User: Which surface of the cell division protein ZapE, from Pseudomonadota, does this minibinder cover?
Target: MGNAGRWRWCDLPVPRAVGGIARLSFDELCVAARGAADYLALAQHFHTLFIDNIPRLRTDKRNEAVRFVTLIDALYEHKVKLVASADGEPDALYPAGDGAFEFERTVSRLMEMRAQHYLALPHLGRSD
Starting binder: SPQEIIEWVEEILDSDKVLIGIVPFKAKPSKKEKKKRKSEILSQLPGYEYDPKKRELKRKKKQ

Co-folded model of the target and the binder:
């Protein structure tokens, strides 16, 4: 099975990275036009991710909320450790708007990502 | 450098924001609580060792 041309396109810049740890803002991750391939690449490469300035998302910010959900899904599936700053607790970040009910799964994952059983899991990333 | 990671943790703890992930979710920890949380975050980073007395973070050698 050869290269299919665009099977893995990721051009997300990561200017702040040290030894398997990256730091990005919510704006760089979710306001910018990013997609699942970007988030999978991050989750596979970095074992720990710092996310700055996660806002409370207003009802007109569905695109940003969907991107954030997609990002957290990728981090969680790869057992990436999270260190983030936010304008509210997880259940306050997108409490109303299209997809807010579905956002509750992301809240649950964020709460689990601080638990000892999650932090004890090895990172499921690329190993070179 | 590992010193950048310490600075990142200090910046997040000083931000007046809610902390999510390795740290508790409450906003505005006290100064004593910030010091404890800094050590907790830094001690959870895979591949690193944190010495709070020296305020040093060093990469572990692979075994």
């Amino acid at each position: 099975m050869g290269n299919a041309g665009r099977w893995r396109w990721c051009d997300l810049p990561v200017p702040r990275a040290v030894g398997g740890i990256a730091r990005l803002s919510f704006d760089e991750l979710c306001v910018a036009a990013r997609g699942a391939a970007d988030y999978l690449a991050l989750a596979q490469h970095f074992h720990t991710l710092f996310i700055d300035n996660i806002p409370r998302l207003r009802t007109d910010k569905r695109n940003e909320a969907v991107r954030f959900v997609t990002l957290i899904d990728a981090l969680y599936e790869h057992k990436v450790k999270l260190v983030a700053s936010a304008d509210g607790e997880p259940d306050a970040l997108y409490p109303a708007g299209d997809g807010a009910f579905e956002f509750e799964r992301t809240v649950s994952r964020l709460m689990e990502m601080r638990a000892q059983h999650y932090l004890a899991l090895p990172h499921l990333g690329r190993s070179d | 450098s590992p010193q950048e990671i310490i600075e990142w943790v200090e910046e997040i703890l000083d931000s007046d924001k809610v902390l999510i992930g390795i740290v508790p979710f409450k906003a505005k920890p006290s100064k004593k609580e910030k010091k404890k949380r800094k050590s907790e975050i830094l001690s959870q980073l895979p591949g690193y060792e944190y010495d709070p007395k020296k305020r040093e973070l060093k990469r572990k050698k692979k075994q």

Expert: It covers a largely hydrophobic stretch of ZapE's β-sheet, plus neighboring loops and helices. The binder's first helix lies across the target's Val18, Ile21 and Phe50, and its first strand pairs with the target backbone at Ala84 and Ala86. Every structure, gain, loss and tie here is a computed estimate, not a measurement.

User: Starting from that parent sequence, what do Leu19Ala, Leu45Val and Tyr48Trp do?

Expert: The design is predicted to bind far worse. Binder Leu19 touches target Ser85, while Leu45 and Tyr48 meet target Ile21. Shrinking both leucines and enlarging the ring leaves no reliable pose, and the blame cannot be divided.

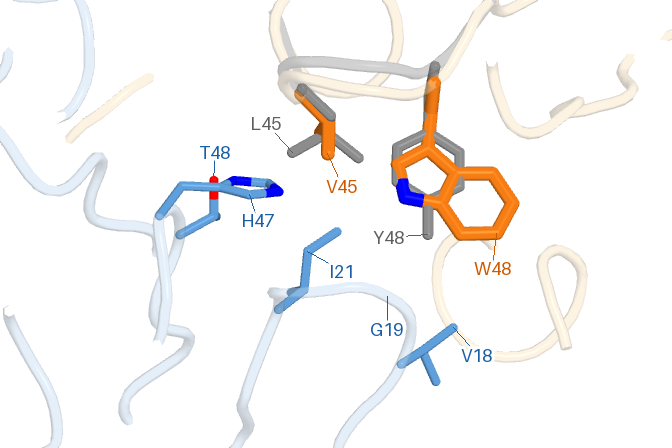
Tyr48Trp and Leu45Val near target Ile21 and Thr48, with old side chains gray, new ones orange and target residues blue. Only one of the repeated predictions is pictured each time, with dashes for its possible hydrogen bonds; the text follows the consensus of the predictions, so the two can differ.

User: And Ile12Phe, in the first helix?

Expert: Predicted binding is about unchanged. Isoleucine rests on target Phe50, whereas the ring also reaches Arg23, Ile51, Asp52 and Val83 through Ser85. Binder Trp8 loses target Ile21, perhaps offsetting that. The parent sequence stays.

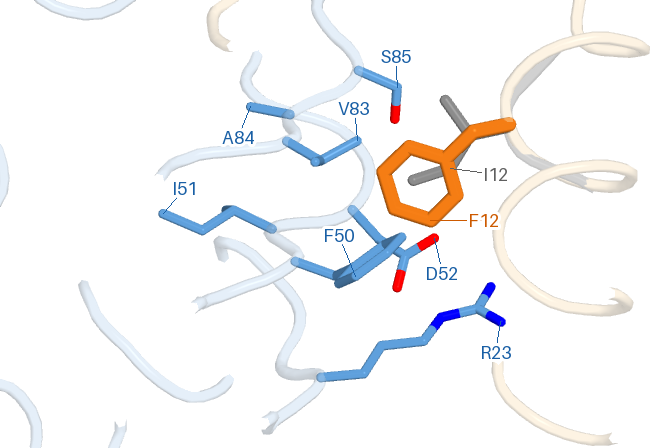
Ile12Phe beside target Phe50, Val83 and Ser85.

User: What about Ile12His, Ser15Leu and Leu45Ile?

Expert: They come out behind in the prediction, with no dependable placement. Polar histidine may suit target Phe50 poorly, but binder Ser15, which grazes target Ser85, and Leu45 change too.

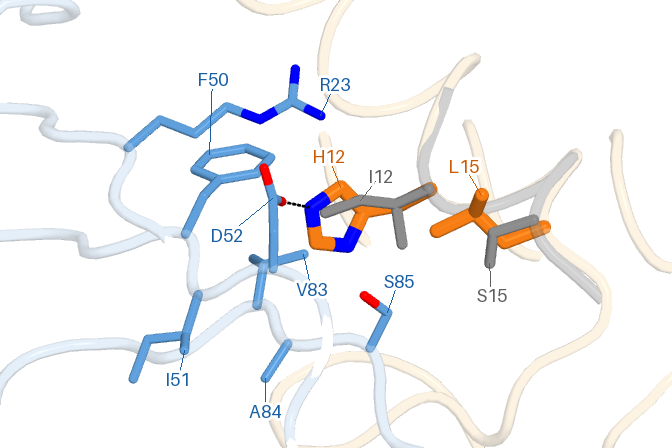
Ile12His and Ser15Leu near target Phe50 and Ser85.

User: How do Glu4Lys, Ile22Leu and Leu45Tyr fare?

Expert: This design is predicted to bind worse, and its pose is uncertain. In the parent sequence, Glu4 touches target Val18, and loop residue Ile22 lies against target Lys81 and Val83 while bonding to Leu82's backbone. No single substitution can be blamed.

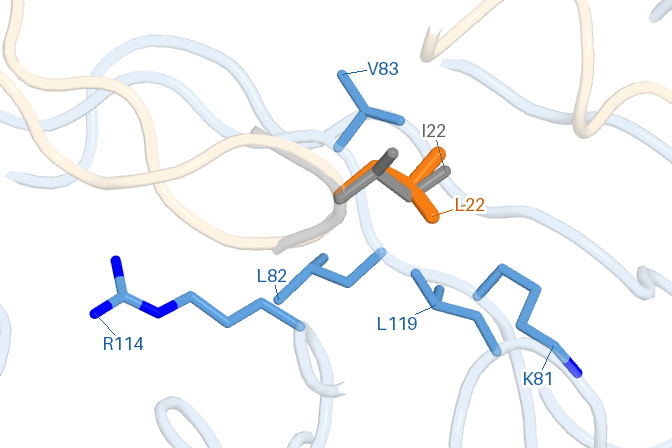
Ile22Leu near target Lys81, Leu82 and Val83.

User: Glu4Tyr with Leu19Phe?

Expert: The prediction is about level. Binder Tyr4 only brushes target Val18, and Phe19 trades target Ser85 for Val83. Binder Tyr48 gains a hydrogen bond to target Gly19's backbone, but the rearrangement brings no net benefit, so neither substitution stays.

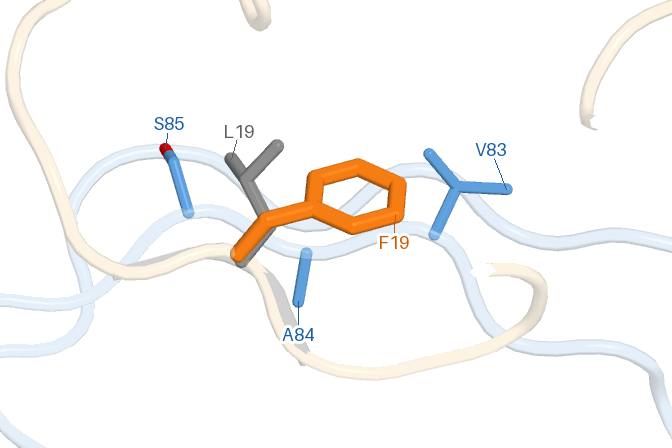
Leu19Phe beside target Val83 and Ser85.

User: What does Leu45Tyr do alone?

Expert: It comes out far behind in the prediction. This loop leucine nestles against target Ile21 and Thr48, and tyrosine leaves no credible pose. Since the valine and isoleucine designs also lose theirs, leucine's particular shape may matter, although only tyrosine is isolated.

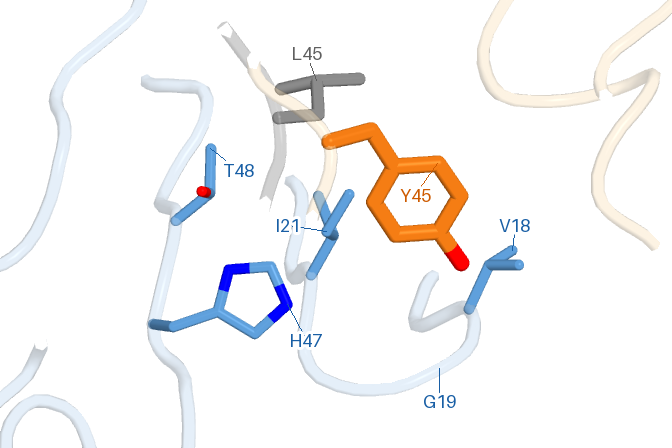
Leu45Tyr near target Ile21, His47 and Thr48.

User: And Trp8Ile, Phe25Asp and Tyr48Leu?

Expert: The design is predicted to bind worse and has no settled pose. Binder Trp8 spans target Arg16 through Val18, Ile21, Arg23 and Phe50, while Phe25 reaches target Pro90 and Arg114. Removing these rings along with Tyr48's plausibly costs too much hydrophobic surface.

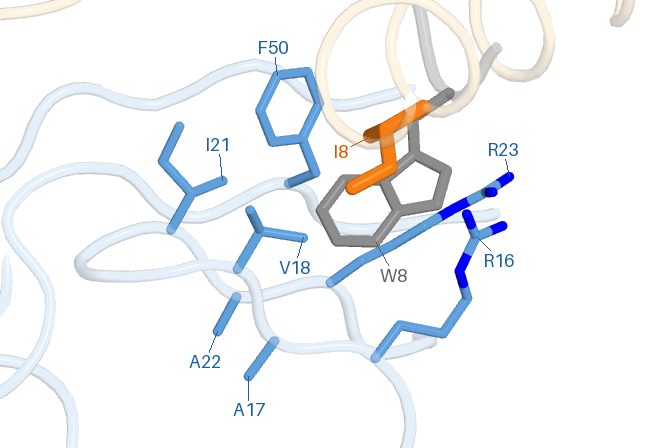
Trp8Ile near target Val18, Ile21 and Phe50.

User: What happens with Lys17Gln?

Expert: Predicted binding holds about steady. The loop lysine's salt bridge to target Asp87 gives way to hydrogen bonds with Asn53, Ser85 and Asp87. Neutral polar contacts apparently compensate, and the parent sequence stands.

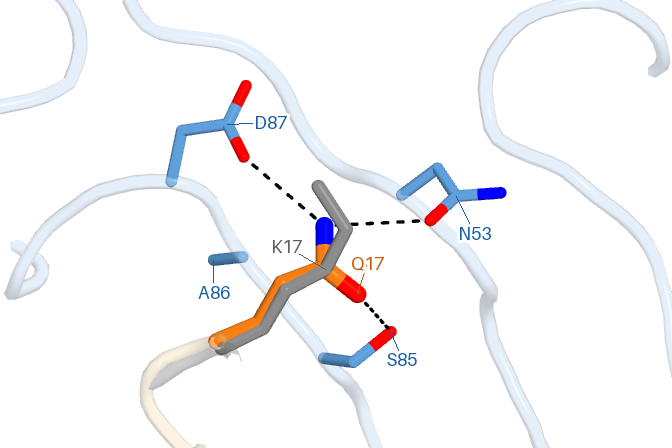
Lys17Gln among target Asn53, Ser85 and Asp87.

User: Suppose Ile12Phe is paired with Val18Thr?

Expert: The pair roughly ties in the prediction and is not kept. Binder Phe12 again spreads beyond target Phe50. Threonine, branched like valine, preserves the backbone bond to target Ala86 and the contacts with Gly88 and Glu89.

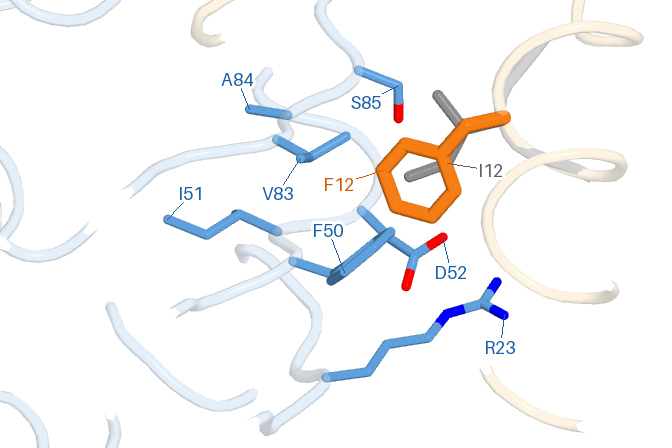
Ile12Phe against target Arg23, Phe50 and Val83.

User: How about Val18Pro, Ile22Ala and Lys38Val?

Expert: That design comes out behind in the prediction. Binder Pro18 keeps the Ala86 bond but exchanges target Glu89 for Asp87. Binder Ala22 touches target Leu119 instead of Lys81 and Val83, and position 38, in the second helix, has no lasting contact either way. Thinner packing or a distorted strand could be responsible.

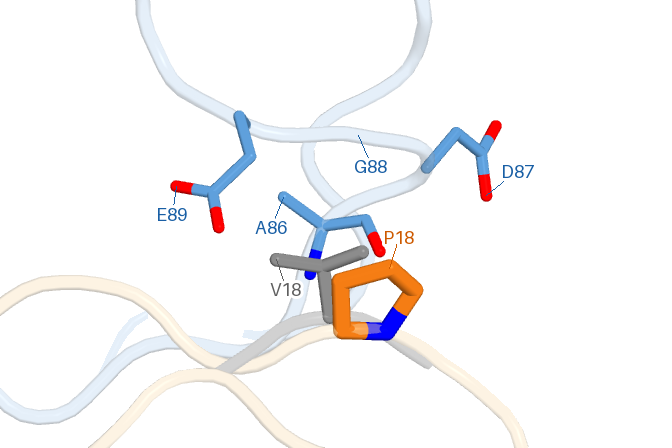
Val18Pro beside target Ala86 through Glu89.

User: What does Pro29Ala do?

Expert: It is predicted to bind better and enters the parent sequence. Neither residue steadily touches ZapE. Binder Pro24 gains target Arg114, while Lys17 loses target Asn53 and Phe25 loses target Glu89. Altered loop flexibility is conceivable, but the contacts do not explain the gain.

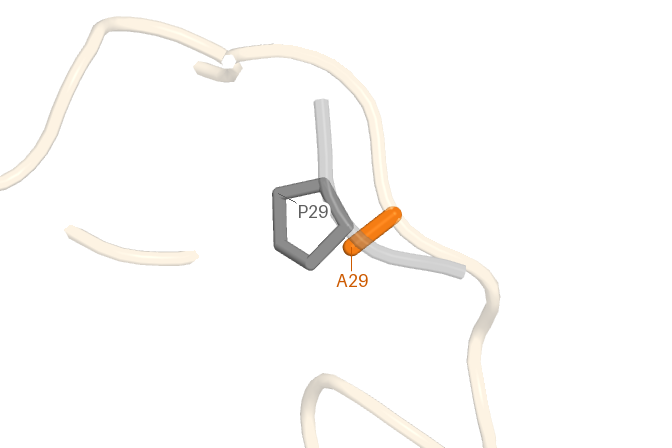
Pro29Ala, with no target residue close enough to draw.

User: On that background, Val18Thr with Gln44Lys?

Expert: They come out ahead in the prediction, and both carry forward. Binder Thr18 keeps valine's contacts. In the second helix, Lys44 skims target Gln116 and Leu119 but no longer Lys81, and binder Leu45 loses target Thr48. None of this clearly accounts for the improvement.

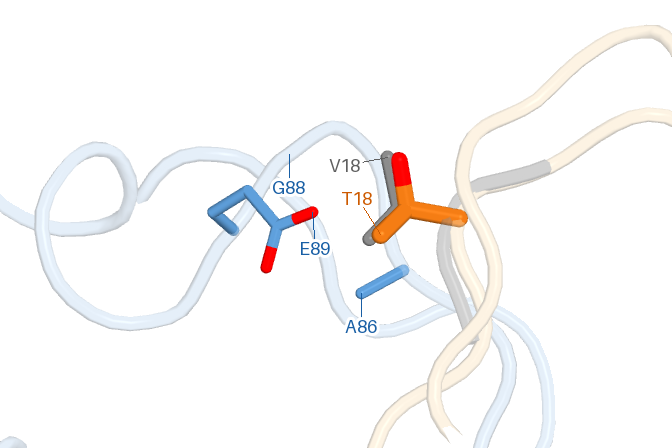
Val18Thr beside target Ala86, Gly88 and Glu89.

User: And Val9Arg, Lys17Arg and Leu45Phe?

Expert: The design is predicted to bind far worse, without a trustworthy pose. Arginine puts a charge where binder Val9 meets target Phe50, and another ring replaces Leu45. Either could hurt, and arginine's effect on the bridge to target Asp87 remains unknown.

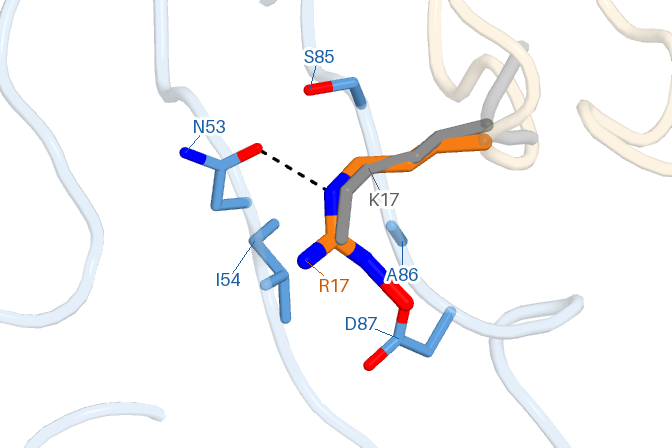
Lys17Arg near target Asn53 and Asp87.

User: What about Ile12Phe, Phe25Met and Arg55Glu?

Expert: This set comes out ahead in the prediction and joins the parent sequence. Binder Ile12 touches target Val83 and Ser85 in this background, and the ring adds Phe50 and its surroundings. Binder Lys44 also settles against target Leu119. Positions 25 and 55 have no steady contact before or after. Since Ile12Phe alone is neutral in the starting binder, it cannot simply take the credit.

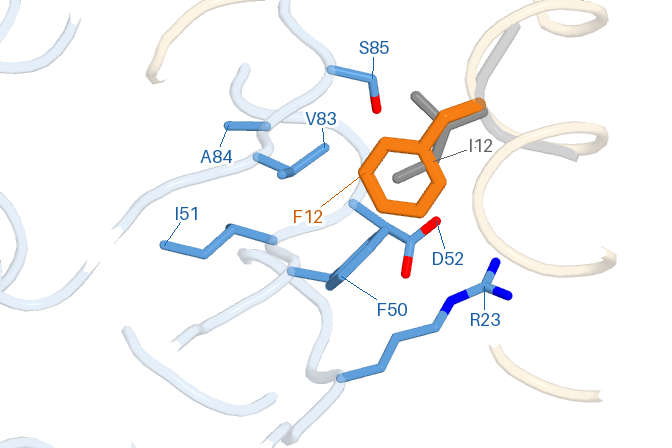
Ile12Phe among target Phe50, Asp52, Val83 and Ser85.

User: And Glu4Lys by itself?

Expert: It is predicted to bind better and is retained. Both side chains lie against target Val18, so the contacts offer no explanation for why the charge reversal helps. The result does suggest that Lys4 is not what harms the earlier design containing Leu45Tyr.

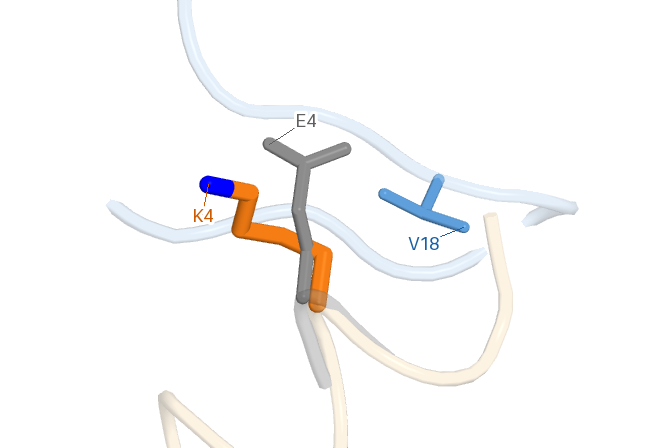
Glu4Lys next to target Val18.

User: How do Ile20Arg and Arg59Ser fare?

Expert: They come out far behind in the prediction. Binder Arg20 keeps the backbone bond to target Ala84 but loses isoleucine's packing with Ala86, Pro90 and Leu110. Ser59 gives up only a glancing contact with target Gly19. A charge at that hydrophobic patch is the likelier cause, though it is not isolated.

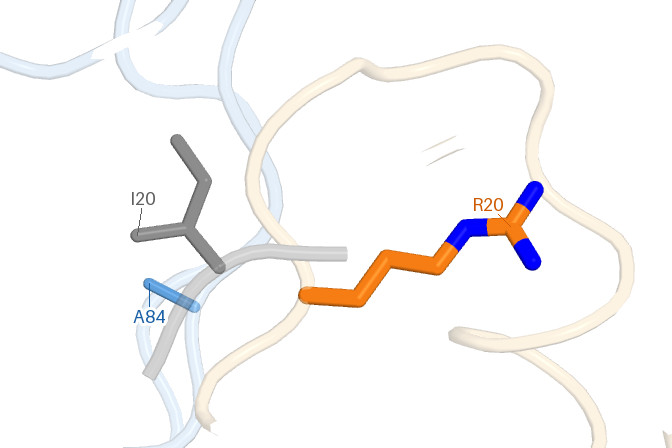
Ile20Arg near target Ala84, with the old binder laid onto the new pose.

User: What do Trp8Phe, Phe12Ile and Gly21Trp do?

Expert: The design is predicted to bind far worse. Binder Phe8 loses target Ala17, and Ile12 loses Arg23, Ile51 and Asp52. Binder Trp21 presses on target Leu82 and Val83, while its neighbors Ile20 and Ile22 lose target Leu110 and Lys81, respectively. Crowding where glycine leaves room may compound the reduced helix packing.

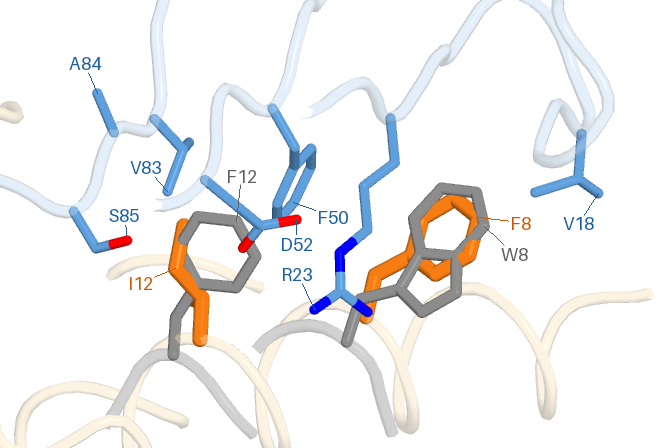
Phe12Ile and Trp8Phe near target Val18, Arg23 and Phe50.

User: Which design is best overall?

Expert: The one carrying Glu4Lys, Ile12Phe, Val18Thr, Phe25Met, Pro29Ala, Gln44Lys and Arg55Glu. It is predicted to bind far better than the start, with a confidently modelled interface.
Final binder: SPQKIIEWVEEFLDSDKTLIGIVPMKAKASKKEKKKRKSEILSKLPGYEYDPKKEELKRKKKQ

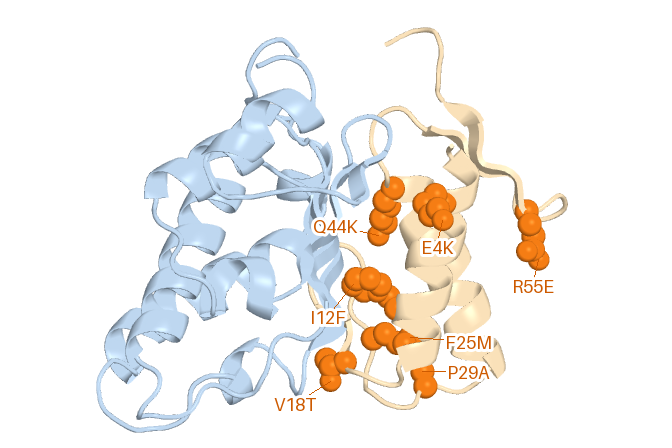
The final complex, with the target pale blue, the binder pale orange and side chains that differ from the start as orange spheres.

User: So what does this target want from a binder?

Expert: The predictions favor a hydrophobic helix face over target Val18, Ile21 and Phe50, made of binder Ile5, Trp8, Val9 and isoleucine or phenylalanine at 12. Lysine is preferred to glutamate at 4, and Glu11 pairs with target Arg23.

They also favor backbone pairing from binder positions 18, 20 and 22 to target Ala86, Ala84 and Leu82. Position 18 accepts valine or threonine, while isoleucines at 20 and 22 supply hydrophobic packing. Lysine or glutamine at 17 suits the polar site around target Asp87. Binder Tyr48 covers target Ile21, and alanine beats proline at 29, away from the interface.

The predictions argue against replacing binder Leu45, especially with tyrosine, even though it makes no firm target contact in the final model. On the weaker evidence of combined substitutions, they also discourage charges at 9 or 20, a smaller residue at 8, proline at 18 and bulk at 21.